# Side-chain replacements in a minibinder against a CGNR zinc finger protein

The target was Zinc finger CGNR domain-containing protein.

Target sequence: MTVTVDAMPLAGLVELVNGWGTVPREARAEDGGEEAYPPIAAQAGVPPEAAGVLTDQAMAHIADRLHPIFATSGAAEQVRLVNELLAETGVRPILSMEEDQPRLGWIVGGGKDAVLAAGAVALRQYLADHRSDRLGVCTGRRCADVYIDTSPAGRRRFCSLTCQNRARVAAFRSRRARSGSSRT

Starting binder sequence: DRARRAIRLLYMVLSARYVIRNGTLNDKYSDEENEEIKKRAKELLEKHGKDFDALLKFYKKYFR

All structures and effects on binding described here were predicted by computation, not measured.

## Trial 1: Arg64 to Tyr

Replacing binder Arg64 with Tyr left predicted binding essentially unchanged, and the starting design was kept. This terminal arginine had formed a salt bridge with target Glu98 but also lay near the like charge of target Arg103. Tyrosine only grazed target Leu10. Losing an attraction and a repulsion together may have balanced out.

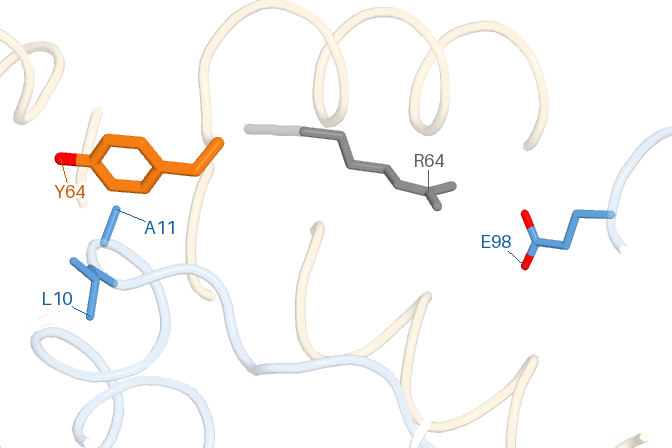
Arg64 to Tyr, with the old side chain gray, the new one orange, and target Leu10, Ala11 and Glu98 blue. The close-ups each come from a single predicted structure, whose polar contacts are dashed; only those that persist from model to model count as bonds in the text.

## Trial 2: Leu14 to Lys

Leu14 to Lys, in the binder's first helix, caused a large predicted loss and was dropped. Leucine had nestled against target Gly12, Glu15, Leu16 and Trp20, whereas the variant could not be placed reliably. Burying a charge in this largely nonpolar site was probably too costly.

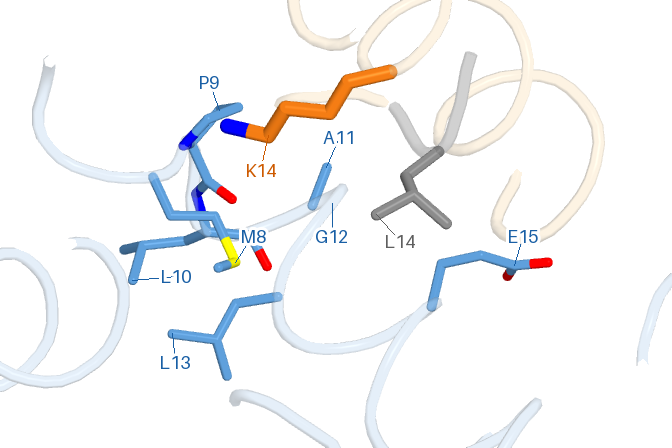
Leu14 to Lys, overlaid on the earlier pose, near target Gly12, Leu13 and Glu15.

## Trial 3: Arg4 to Lys

Predicted binding was about the same with binder Arg4 changed to Lys, so arginine stayed. It had rested against target Thr4 and formed a salt bridge with Asp6. Lysine only brushed those residues and target Ser96, suggesting that the exact pairing mattered little while the positive charge remained.

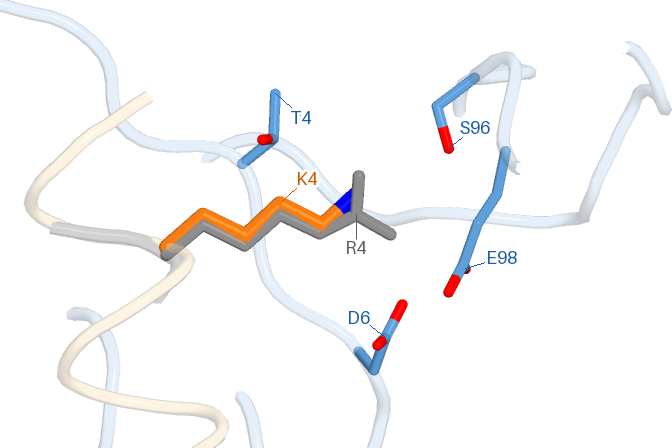
Arg4 to Lys beside target Thr4, Asp6, Ser96 and Glu98.

## Trial 4: Arg2 to Glu

Binder Arg2 to Glu made no appreciable difference to predicted binding and was not kept. Arginine, at the start of the first helix, had scarcely reached target Glu49, and glutamate made no lasting contact. Such a marginal interaction may explain why reversing the charge was tolerated.

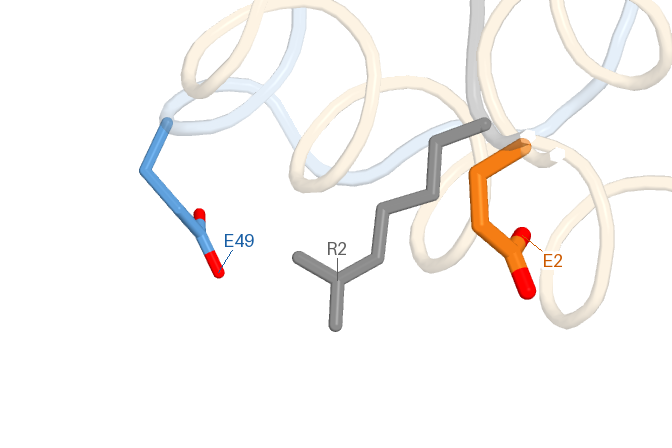
Arg2 to Glu near target Glu49.

## Trial 5: Tyr18 to Gln and Arg64 to Asn

Together, binder Tyr18 to Gln and Arg64 to Asn reduced predicted binding and were discarded. Tyrosine had covered target Ala11 and Val14, but glutamine reached only Ala11, and Asn64 lost the bridge to target Glu98. Binder Leu25 also parted from target Leu10 and Ile148, and binder Lys60 from target Glu99. Since Arg64 had been replaceable in trial 1, the missing ring was the likelier cause, although it was not tested alone.

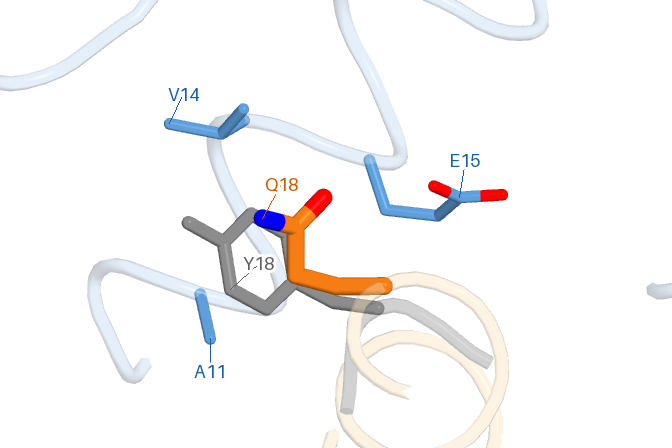
Tyr18 to Gln with target Ala11, Val14 and Glu15.

## Trial 6: Arg2 to Pro and Tyr11 to Gly

Binder Arg2 to Pro with Tyr11 to Gly gave a predicted gain and became the best design so far. Proline lightly touched target Pro47 instead of Glu49. Tyrosine had lain along target Asp6 through Pro9, hydrogen bonding to the Asp6 backbone, while glycine only skimmed target Met8, Pro9 and Gly12.

Binder Arg8 now leaned on target Asp6, and binder Ser15 hydrogen bonded to the backbone of target Gly12, although binder Leu9 left target Pro47. Removing a bulky ring may have let the helix settle closer, and proline often suits the start of a helix, but neither replacement could be credited alone.

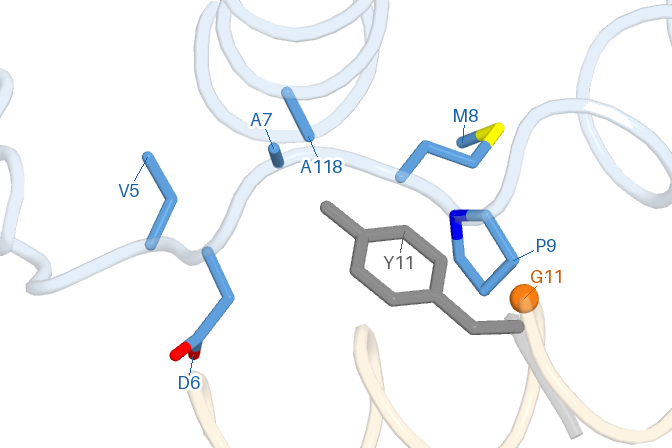
Tyr11 to Gly with target Asp6, Ala7, Met8 and Pro9.

## Trial 7: Leu10 to Tyr and Tyr18 to Ser

A large predicted loss followed binder Leu10 to Tyr and Tyr18 to Ser, and neither was kept. Leucine had fitted among target Leu54, Met59 and Val115, and Tyr18 against target Ala11 and Val14. The variant had no dependable binding arrangement. Crowding the first patch, uncovering the second, or both could have been responsible.

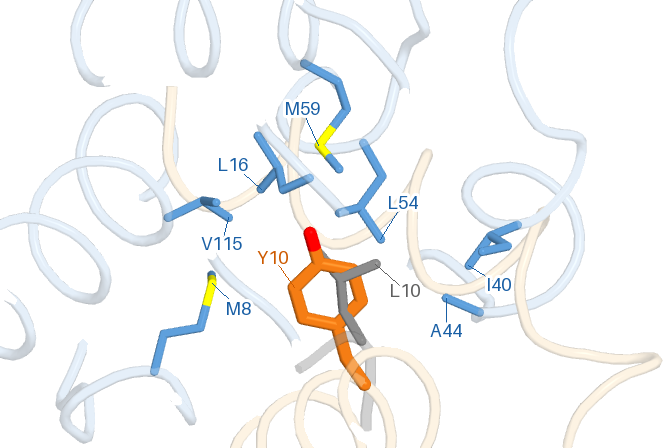
Leu10 to Tyr, overlaid on the earlier pose, among target Leu54, Met59 and Val115.

## Trial 8: Lys50 to His and Arg64 to Tyr

With binder Lys50 to His and Arg64 to Tyr, predicted binding was effectively unchanged, and the best design so far stood. Lysine, in a loop, had leaned on target Gln43, while histidine grazed target Gln43 and Ala44. Position 64 now made no steady contact with either side chain, so little changed at the interface.

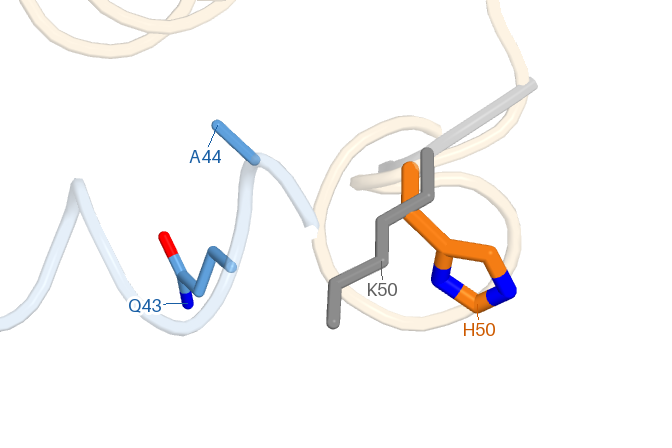
Lys50 to His beside target Gln43 and Ala44.

## Trial 9: Lys50 to Asn

Changing binder Lys50 to Asn improved predicted binding and was carried forward. Lysine's contact with target Gln43 gave way to faint contacts with target Ala42, Gln43 and Ala44. These did not explain the gain, though a short polar residue may have suited the loop.

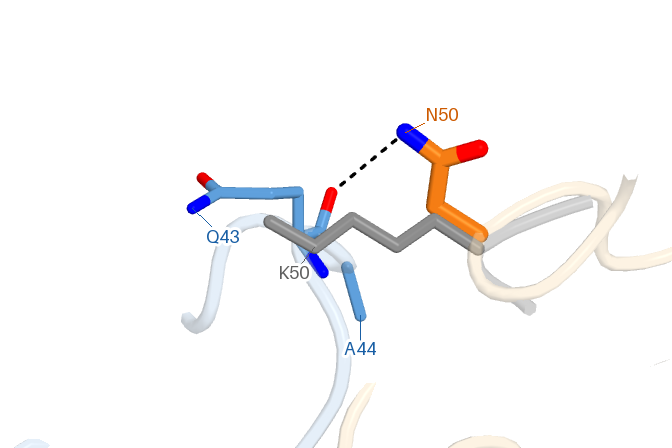
Lys50 to Asn beside target Gln43 and Ala44.

## Trial 10: Ala3 to Met

Binder Ala3 to Met produced neither a predicted gain nor a loss, and alanine was retained. Methionine preserved the contact with target Val3 and extended to target Ala50 and Val53. The added nonpolar contact may have been offset by the cost of restraining a flexible side chain.

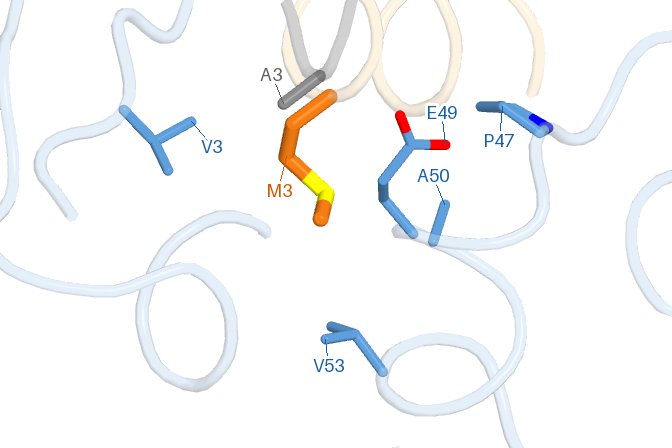
Ala3 to Met with target Val3, Ala50 and Val53.

## Trial 11: Arg17 to Tyr

Replacing binder Arg17 with Tyr reduced predicted binding, so arginine remained. From the first helix it had lain against target Glu15 and Pro39 and hydrogen bonded to the Pro39 backbone. Tyrosine contacted target Glu15 and Gln43 but lacked that bond. Arginine's reach and its positive charge near the glutamate probably suited this site better.

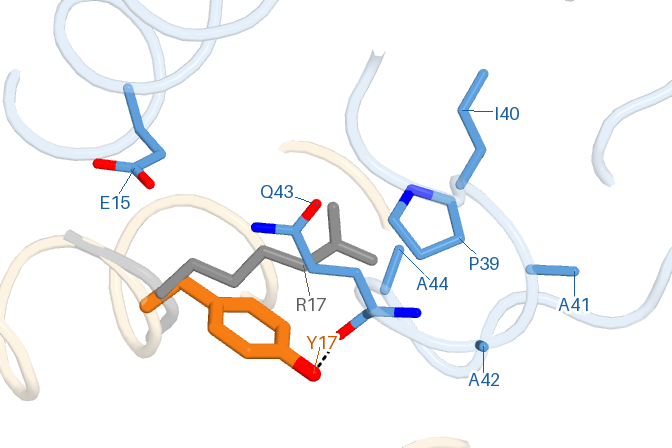
Arg17 to Tyr with target Glu15, Pro39 and Gln43.

## Trial 12: Phe63 to Glu

Phe63 to Glu, in the binder's third helix, brought a predicted gain and joined the best design so far. Phenylalanine by then had no persistent target contact, and glutamate just reached target Ala11. Binder Leu10 gained contact with target Leu54, while binder Ser15 traded its hydrogen bond to target Gly12 for contacts with Pro9 and Ala11. The benefit may thus have been indirect, through the seating of the first helix.

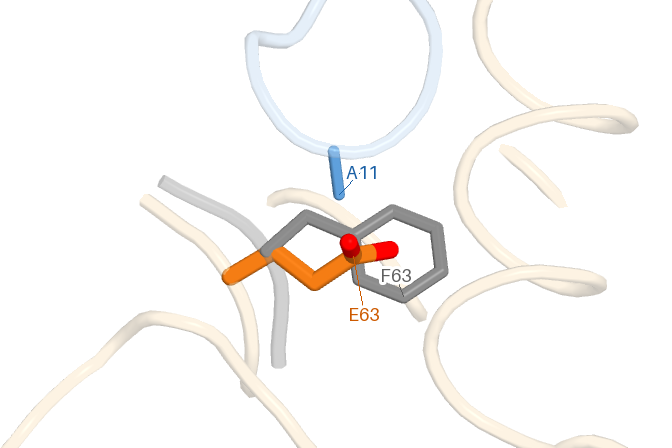
Phe63 to Glu near target Ala11.

## Trial 13: Pro2 to Trp and Tyr59 to Met

Binder Pro2 to Trp and Tyr59 to Met greatly reduced predicted binding and were dropped. Tryptophan met target Glu49, Ala50 and Val53 in place of Pro47, and methionine lost tyrosine's hold on target Pro9. Despite some new contacts elsewhere, binder Leu10, Ser15 and Arg17 lost packing against target Val115, Pro9 and Pro39, respectively. Either replacement could have disturbed the central fit.

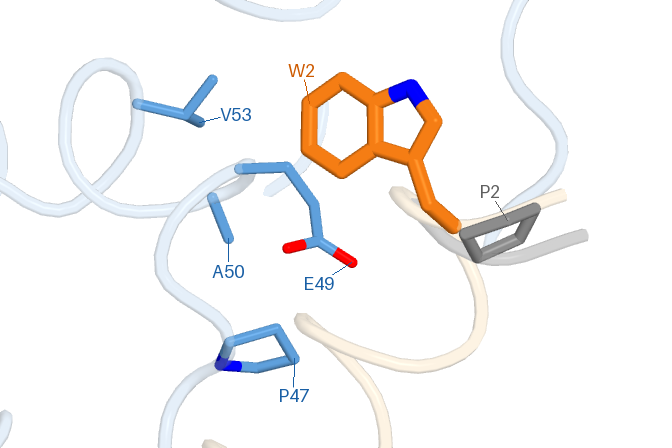
Pro2 to Trp with target Pro47, Glu49, Ala50 and Val53.

## Trial 14: Ala6 to Leu and Gly11 to Ile

Combining binder Ala6 to Leu with Gly11 to Ile gave a large predicted loss, and both were rejected. Position 6 exchanged a backbone hydrogen bond to target Gln43 for contacts with Ala50 and Val53. Isoleucine pressed against target Met8 and Pro9, which glycine had only skimmed. Binder Pro2, Ala3 and Leu10 lost target Pro47, Val3 and Val115, respectively, as though the combined bulk had wedged the helix out of place.

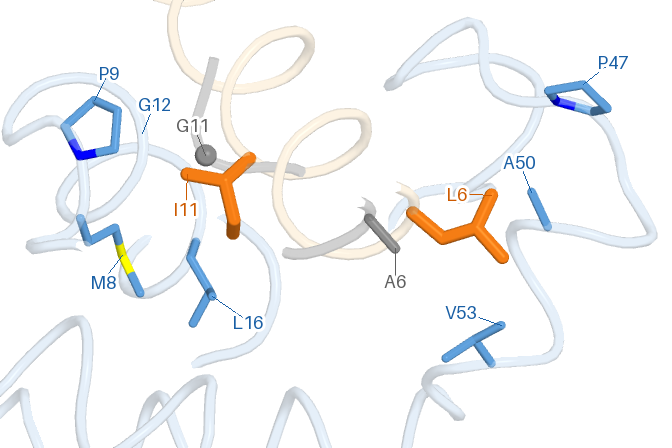
Ala6 to Leu and Gly11 to Ile with target Met8, Pro9, Ala50 and Val53.

## Trial 15: Ala3 to Met

Binder Ala3 to Met, now alongside Glu63, again left predicted binding about level and was not adopted. Methionine kept target Val3 and swapped Glu49 for Ala50. Binder Ile7 gained target Ala114 while binder Leu10 lost target Leu54, apparently an even exchange.

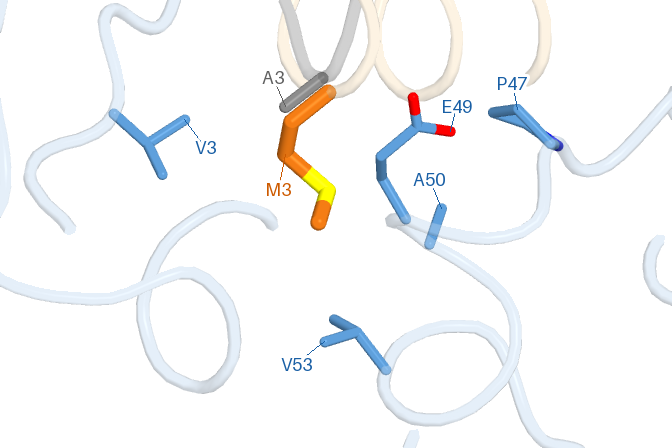
Ala3 to Met with target Val3, Glu49 and Ala50.

## Trial 16: Asn50 to Leu

When binder Asn50 became Leu, predicted binding was sharply reduced, so asparagine stayed. It had no steady target contact at this stage, whereas leucine settled against target Ala44 and the binder shifted. Binder Phe58 met target Pro38 and Pro39, but binder Pro2, Arg8 and Ser15 lost packing against target Pro47, Asp6 and Pro9, respectively. A hydrophobic residue in this loop may have drawn the binder into a poorer orientation.

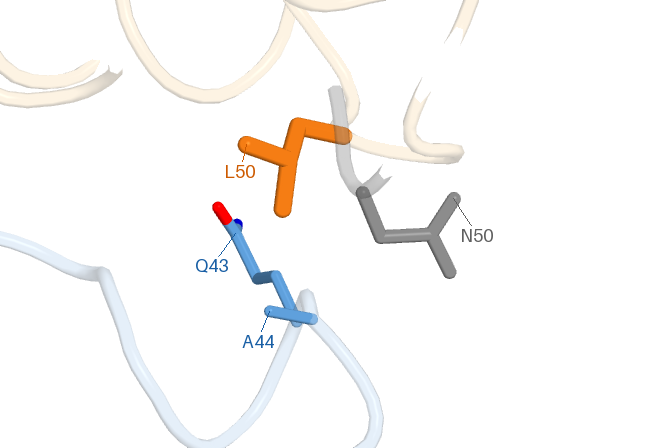
Asn50 to Leu, with the old binder overlaid on the new pose, beside target Gln43 and Ala44.

## Trial 17: Arg8 to Lys and Leu10 to Gly

Binder Arg8 to Lys with Leu10 to Gly led to a large predicted loss and was discarded. Arginine had formed salt bridges with target Asp6 and Glu98, and leucine had occupied the patch of target Leu54, Met59 and Val115. No reliable complex emerged for the variant. Glycine probably emptied that patch and loosened the helix, though lysine may also have contributed.

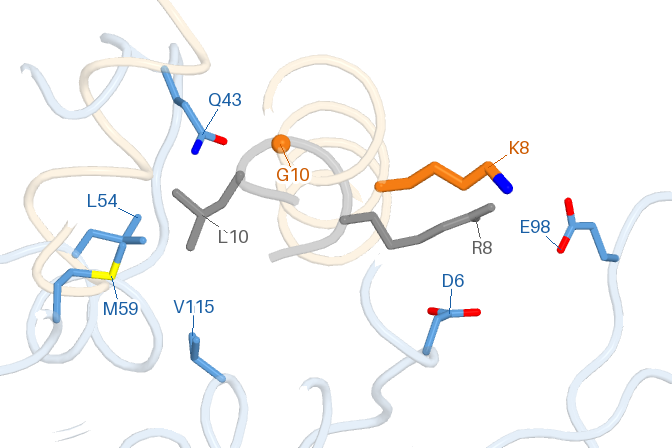
Leu10 to Gly and Arg8 to Lys, overlaid on the earlier pose, with target Asp6, Leu54, Met59, Glu98 and Val115.

## What this target wants from a binder

The best design overall carried Arg2 to Pro, Tyr11 to Gly, Lys50 to Asn and Phe63 to Glu. It showed a large predicted gain over the start, with a confidently modelled interface.

Final binder sequence: DPARRAIRLLGMVLSARYVIRNGTLNDKYSDEENEEIKKRAKELLEKHGNDFDALLKFYKKYER

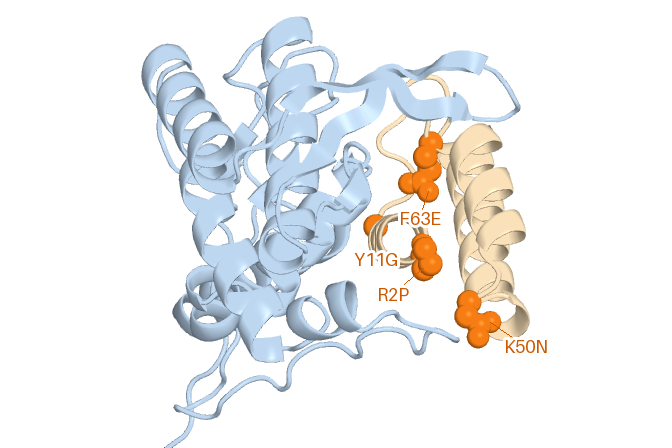
The whole final complex, with the target pale blue, the binder pale orange, and side chains that differ from the start as orange spheres.

The predictions favored an interface carried by the binder's first helix. Its center used aliphatic side chains: Ile7 against target Val115, Leu10 against target Leu54, Met59 and Val115, and Leu14 against target Leu16 and Trp20. Binder Tyr18 and Leu25 covered the surface around target Ala11, and binder Tyr59 covered target Pro9. Positive side chains flanked this center, with binder Arg4, Arg8 and Lys60 facing the acidic patch of target Asp6 and Glu98, and binder Arg17 and Arg21 facing target Glu15.

The favored binder also had a short polar residue at position 50, glutamate at 63, proline at 2 and small residues at 6 and 11, although support for the last three came only from paired replacements. The predictions argued against lysine at 14, tyrosine at 17 and leucine at 50, and against combinations that resized Leu10, removed the Tyr18 ring or added bulk along the contact face. New contacts at the edge brought no predicted benefit when they came at the expense of the first helix's fit.